Reviewing a minibinder against the RelE toxin

The target is RelE, an addiction module toxin from Candidatus Saccharibacteria, and the sequence used may be one domain of the protein.

Target sequence: MNYSRVPEFEKDVKALKKRVRSLEGDLERAKHLIEALYGHPDAGQAEFKKLFLAGKKATVLTKTGAVEVVKMRLDTDTDSYRGKLRLVFAVAVDKAEVSFIELYSKNDKPREDQRRLRRYDA

The binder has 94 residues and meets the target with two helices.

Starting design: HLTRKERIEKIKFLVYVIYFFLAGPLQEILEFIDKKLDKLRKKAKEKGEKDEDSENGKKIKYWKKIKKKVKAIKNALDDAFDKIIAILDKLLAQ

The target's site has a helical part, including R29, H32, L33, A36, F48, L51 and F52. It also takes in R73 on a strand and charged loop residues such as K57, D75, D77, D79 and R82. All structures and binding outcomes here are computed, not measured. Each step makes substitutions in the template, the best design so far, and is compared with it.

The first step is E31A, in the binder's first helix, where E31 forms a salt bridge with target R73 and rests against target R82. In the model, the variant seems to bind less strongly than the template. Alanine only grazes R82, and losing the bridge and the packing together may explain the cost.

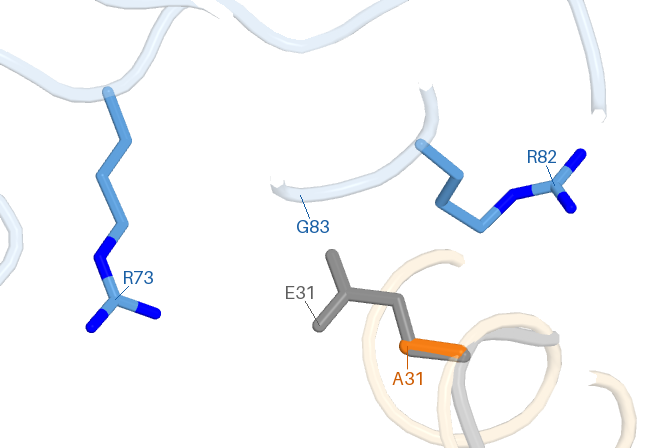
E31A beside target R73, R82 and G83, with the old side chain gray, the new one orange and target residues blue. Throughout, dashed lines are the polar contacts of just the one model drawn; the description keeps to bonds found in a majority of the models.

L30F enlarges a neighboring leucine that also lies against target R82. Relative to the template, it is predicted to disfavor complex formation. Phenylalanine keeps the contact, but the salt bridge from binder D78 to target R29 disappears. The ring may fit this spot less well than leucine.

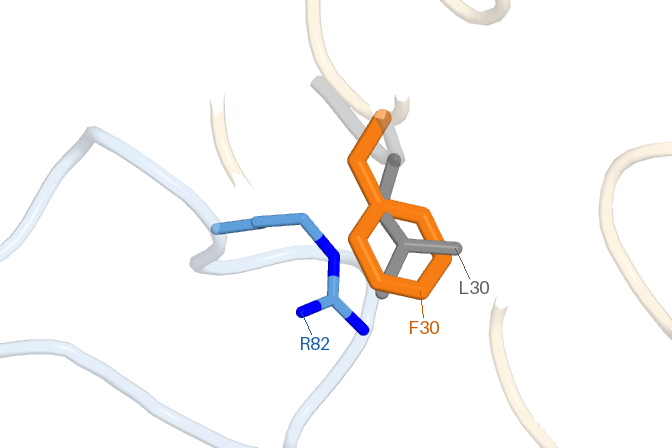
L30F beside target R82.

F21M/E31Y replaces a first-helix ring that touches target L51, along with the glutamate that pairs with target R73. My read of the prediction is that there is probably no real difference in affinity. M21 brushes target F48 and Y31 brushes target R82, while binder F13, Y19 and F20 find new contacts. These may offset the losses, so the R73 bridge appears dispensable in some settings.

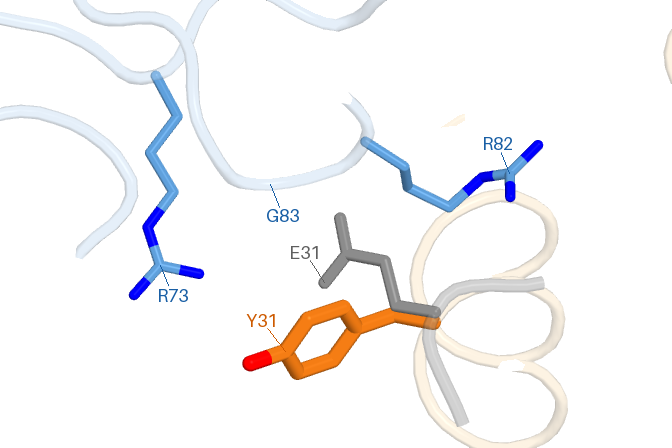
E31Y beside target R73, R82 and G83.

F13M/L30V changes two first-helix residues: F13, which lies against target A36, G44, Q45 and F48, and L30, against target R82. Per the model, the pair probably lowers affinity. V30 still reaches R82, but M13 shifts to target E35 and H40. Leaving the ring's seat is a plausible cause, though this step cannot separate the two substitutions.

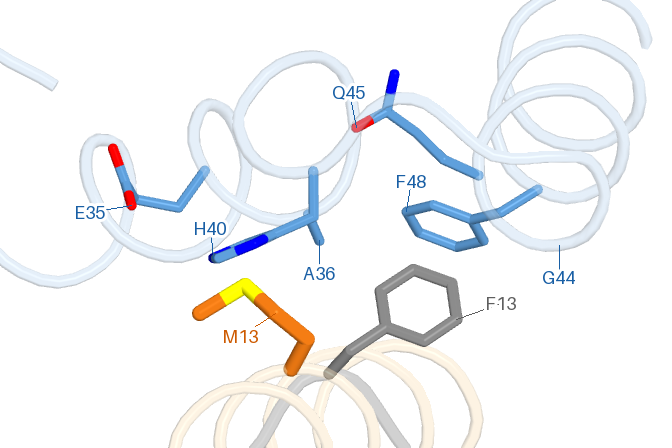
F13M among target E35, A36, H40, G44, Q45 and F48.

I8L alters a first-helix residue with no lasting target contact. Predicted binding is, tentatively, unchanged. Leucine makes no lasting contact either, as might be expected of a conservative swap away from the interface.

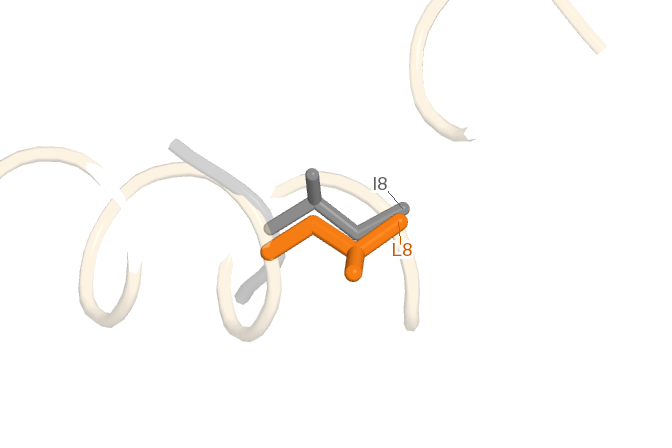
I8L, with no target residue close enough to be drawn.

D78G removes a second-helix aspartate that forms a salt bridge with target R29 but sits near the like charge of target D77. The modelled variant seems to bind about as strongly as the template. Glycine hardly reaches R29, while binder K74 gains a bridge to target D75. That gain and the relief of repulsion may balance the loss.

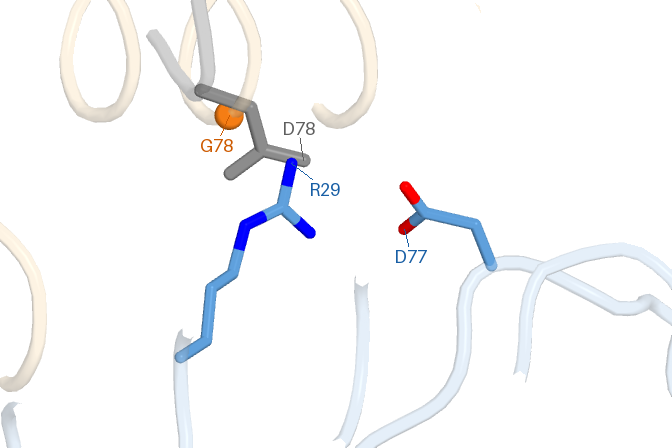
D78G beside target R29 and D77.

V17F/K71G changes a first-helix valine that touches target F48 and a second-helix lysine that pairs with target D79. It is predicted to strongly disfavor complex formation. F17 still meets F48, G71 has no steady partner, and binder F13 loses target A36. Crowding at 17, the missing charge at 71 or glycine's poor helix propensity could each contribute.

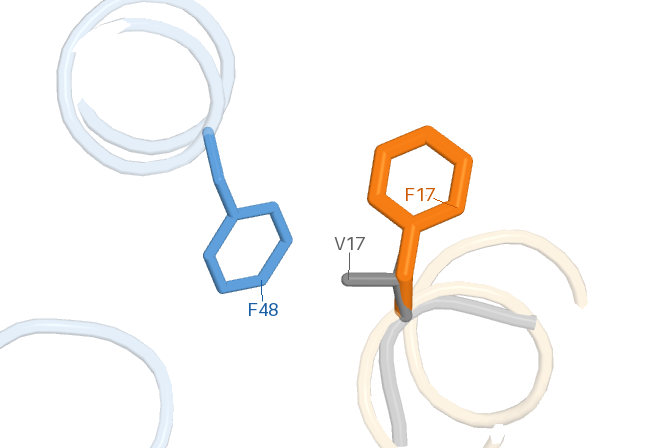
V17F beside target F48.

K71R acts on that lysine alone, which lies near target R82 as well as its partner D79. I read the prediction as a probable gain in affinity. Arginine forms salt bridges with both target D77 and D79, leans on D77 and hydrogen bonds to its backbone. Its broad guanidinium group likely suits this acidic loop by engaging several acceptors at once. K71R joins the template.

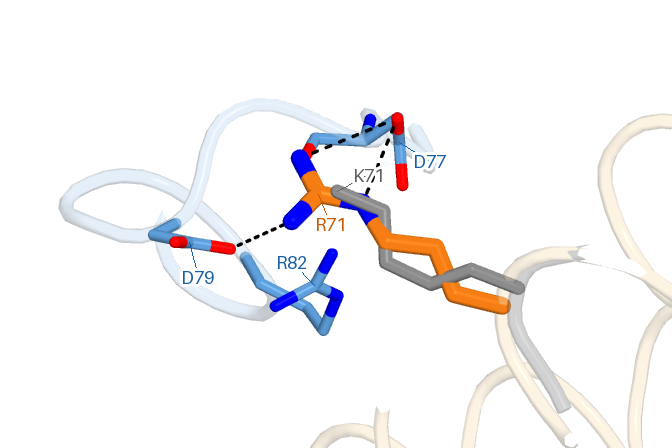
K71R beside target D77, D79 and R82.

E9K/Y16K puts two lysines in the first helix. E9 hydrogen bonds to target H40, while Y16 hydrogen bonds to target H32 and touches E35 and A36. Per the model, the pair probably boosts affinity. K9 has no steady contact, and K16 lies along H32 and A36. The contacts do not explain the gain, though added positive charge near target E35 and D42 might help. Both substitutions are carried forward.

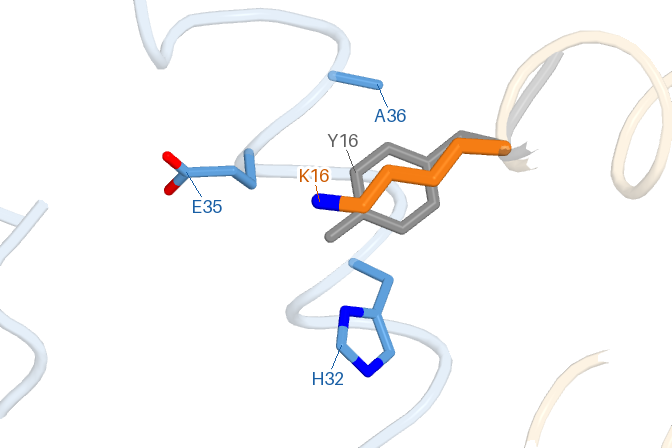
Y16K beside target H32, E35 and A36.

G24D/I85M changes a first-helix glycine that just reaches target K57 and a second-helix isoleucine that touches target H32. Predicted binding is, tentatively, improved. D24 lies against K57 and forms a salt bridge with it, despite the nearby target D75. Binder F20 also gains contact with K57, and M85 stays on H32. Fuller engagement of K57 is a plausible reason, but neither substitution is tested alone. Both enter the template.

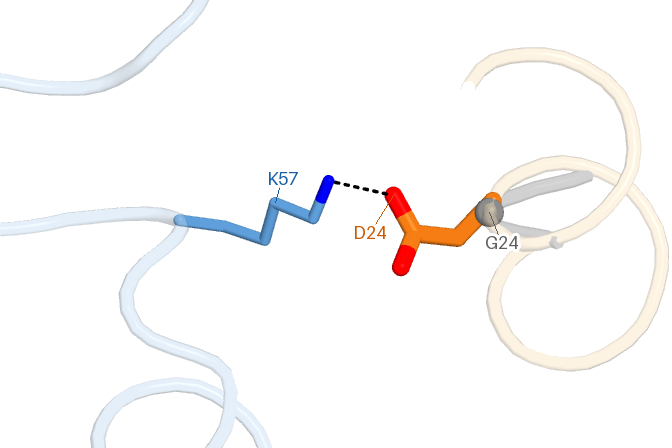
G24D beside target K57.

L30I swaps the leucine against target R82 for its isomer. The variant is predicted to bind about as strongly as the template. Isoleucine holds that contact, although binder R71 loses several of its links to the acidic loop. An aliphatic side chain of leucine's size seems sufficient here. The template keeps L30.

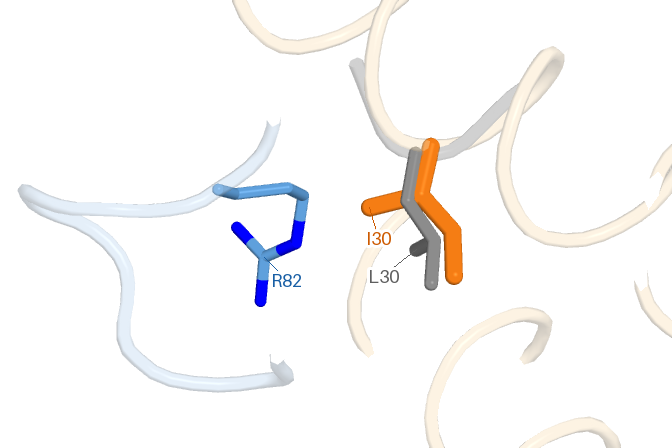
L30I beside target R82.

K16L/F20L replaces the lysine along target H32 and A36 and a first-helix ring that touches target L33, F48, F52 and K57. In the model, it seems to leave complex formation unaffected. L20 retains only F48, but L16 adds L33 and binder K12 gains a salt bridge to target E35. These gains may compensate for the smaller side chain at 20.

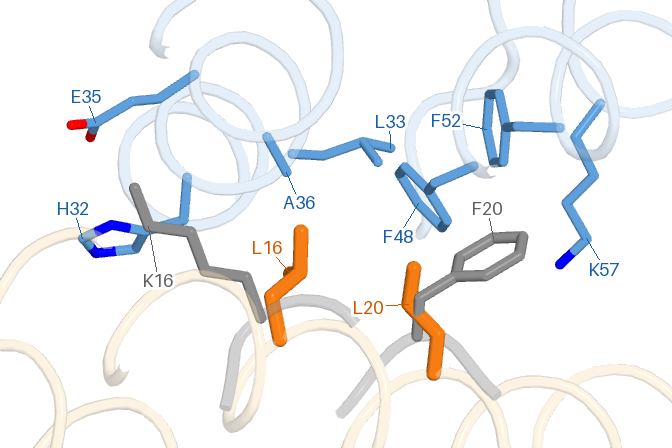
K16L and F20L among target H32, L33, E35, A36, F48, F52 and K57.

D24S/N75Q changes the aspartate paired with target K57 and a second-helix asparagine at the edge of target D77. My reading of the model is that affinity is probably no different. S24 hydrogen bonds to K57, and Q75 touches and hydrogen bonds to D77. Either a neutral polar group serves at 24, or Q75 makes up for the lost bridge.

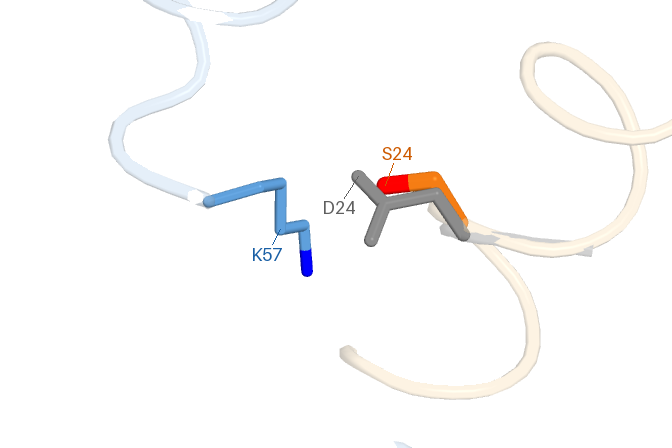
D24S beside target K57.

F13L/F20Y alters two first-helix rings, F13 against target A36, G44 and Q45, and F20 against target L33, F48, F52 and K57. The model suggests that this probably lowers affinity. L13 keeps A36 but trades G44 and Q45 for H40, and Y20 loses K57. A poorer fit at 13 or a hydroxyl among nonpolar residues could be responsible.

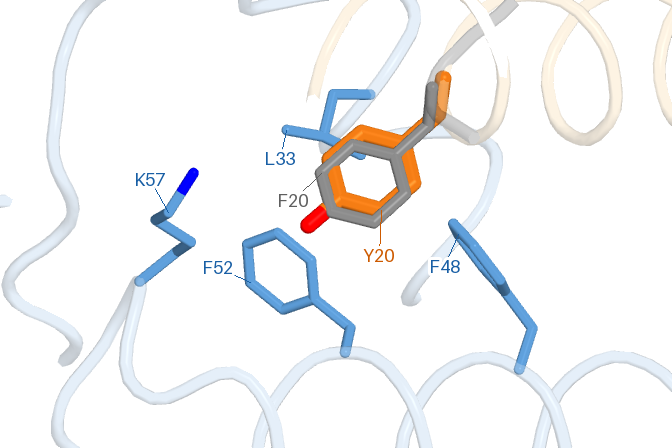
F20Y among target L33, F48, F52 and K57.

F20Q changes only the second of those rings. Predicted binding is, tentatively, much reduced. Glutamine still touches target L33, F48 and F52, while binder F21 loses target L51 and binder D78 loses its bridge to target R29. A polar amide probably gives up water here without finding hydrogen-bond partners, so similar contacts can hide very different chemistry.

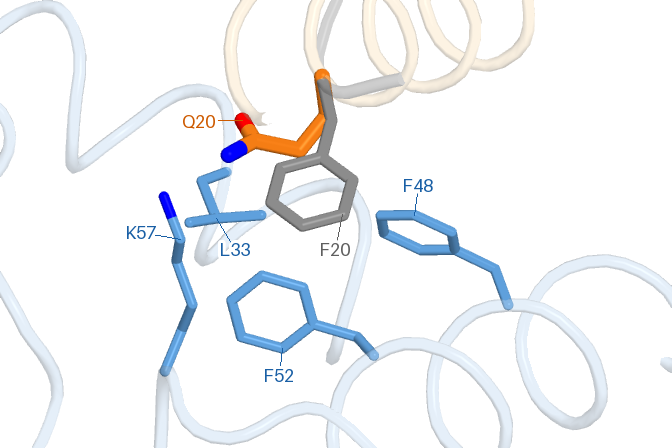
F20Q among target L33, F48, F52 and K57.

F13L/Q27D replaces the ring against target A36, G44 and Q45 and a first-helix glutamine that touches target D75. The variant is predicted to bind far less strongly than the template. The model cannot place the binder reliably, so there are no new contacts to interpret. Repulsion between D27 and target D75 might compound a poor fit at 13.

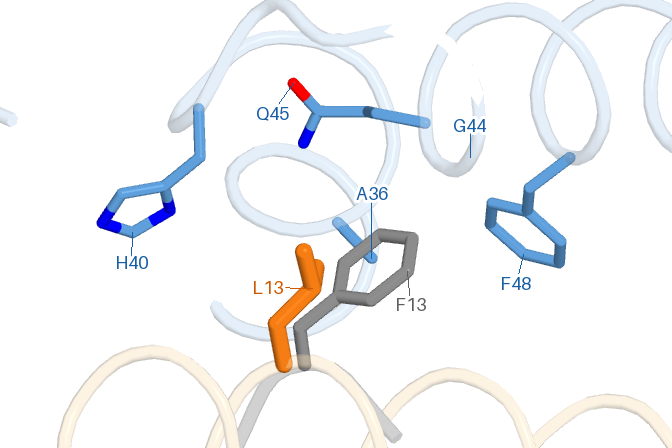
F13L among target A36, H40, G44, Q45 and F48.

F13M now changes that same ring with no accompanying substitution. Relative to the template, it is predicted to disfavor complex formation. Methionine touches target E35, A36 and H40 but leaves G44 and Q45, and binder F20 loses target F48 and F52. The rigid ring at 13 may help seat the whole first helix, which would fit the leucine variants too.

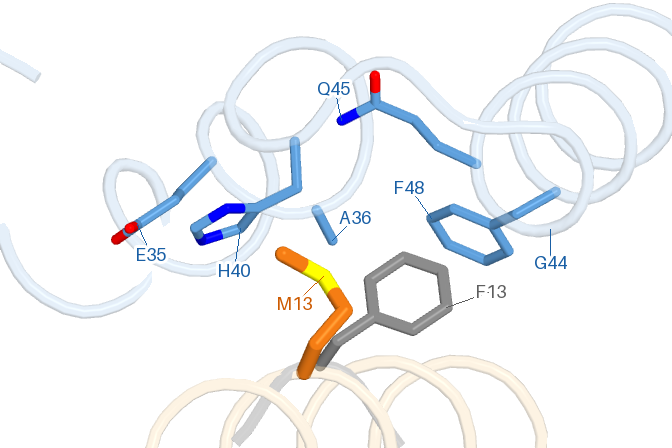
F13M among target E35, A36, H40, G44, Q45 and F48.

N75D/D89M changes two second-helix residues that make only glancing contact, N75 with target D77 and D89 with target H32. I read the prediction as a probable large loss in affinity. The new aspartate and binder D78 both sit near target D77, M89 has no steady partner, and binder F20 loses target F48, F52 and K57. Repulsion at the acidic loop may displace the binder, though D89M could share the blame.

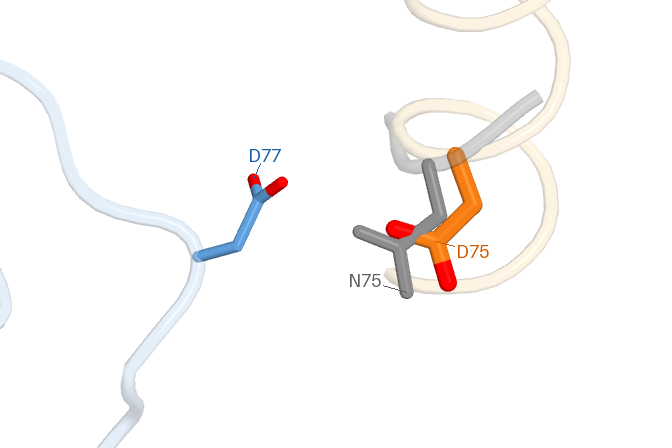
N75D beside target D77.

K67P/F81M replaces a second-helix lysine paired with target D79 and a ring in the same helix that touches target R29 and H32. Per the model, the pair probably lowers affinity. P67 has no lasting contact, and M81 keeps only H32. The lost bridge, the reduced packing and proline's tendency to break helices are all possible causes.

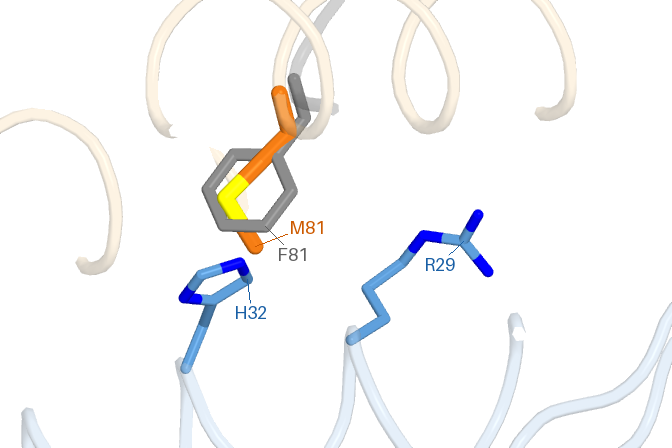
F81M beside target R29 and H32.

The best design overall carries E9K/Y16K/G24D/K71R/I85M. It has a confidently modelled interface and is predicted to bind far better than the starting design.

Final design: HLTRKERIKKIKFLVKVIYFFLADPLQEILEFIDKKLDKLRKKAKEKGEKDEDSENGKKIKYWKKIKKKVRAIKNALDDAFDKIMAILDKLLAQ

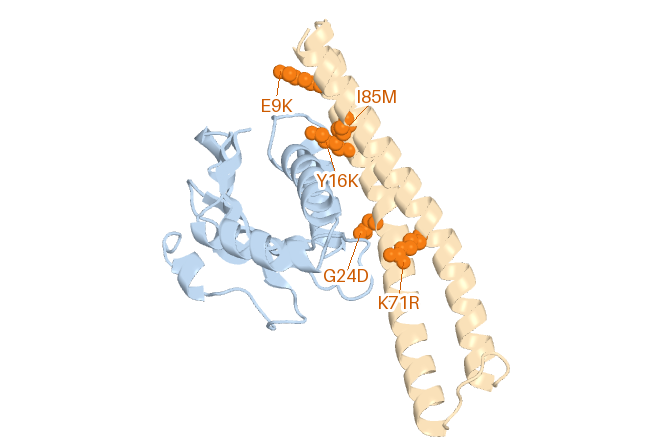
The whole final complex, with the target pale blue, the binder pale orange and side chains that differ from the start as orange spheres.

The predictions favor a nonpolar first-helix face against the target's helical surface. Keep phenylalanine at binder position 13, against target A36, G44 and Q45, since every variant without it fares worse. Position 20 needs a hydrophobic side chain for target L33, F48 and F52, with phenylalanine the best supported and leucine tolerated alongside K16L. Binder V17 and F21 complete this patch, while binder K16, F81 and M85 cover target H32.

Around the loops, the predictions favor complementary charge and hydrogen bonding. Arginine at binder position 71, facing target D77 and D79, is the only substitution shown to help by itself. Binder K67 also pairs with D79, and an acidic or small polar residue at 24 suits target K57. Target R82 takes leucine or isoleucine at 30, with the binder's acidic E31 and D34 alongside. Binder D78 and D82 pair with target R29, though D78 appears expendable.

The clearest things to avoid are a polar amide at 20, methionine at 13, phenylalanine at 30 and alanine at 31. Evidence from paired substitutions also argues, less firmly, against acids at 27 or 75 facing the target's acidic loop, a bulky ring at 17, and glycine or proline in place of the basic residues at 71 and 67.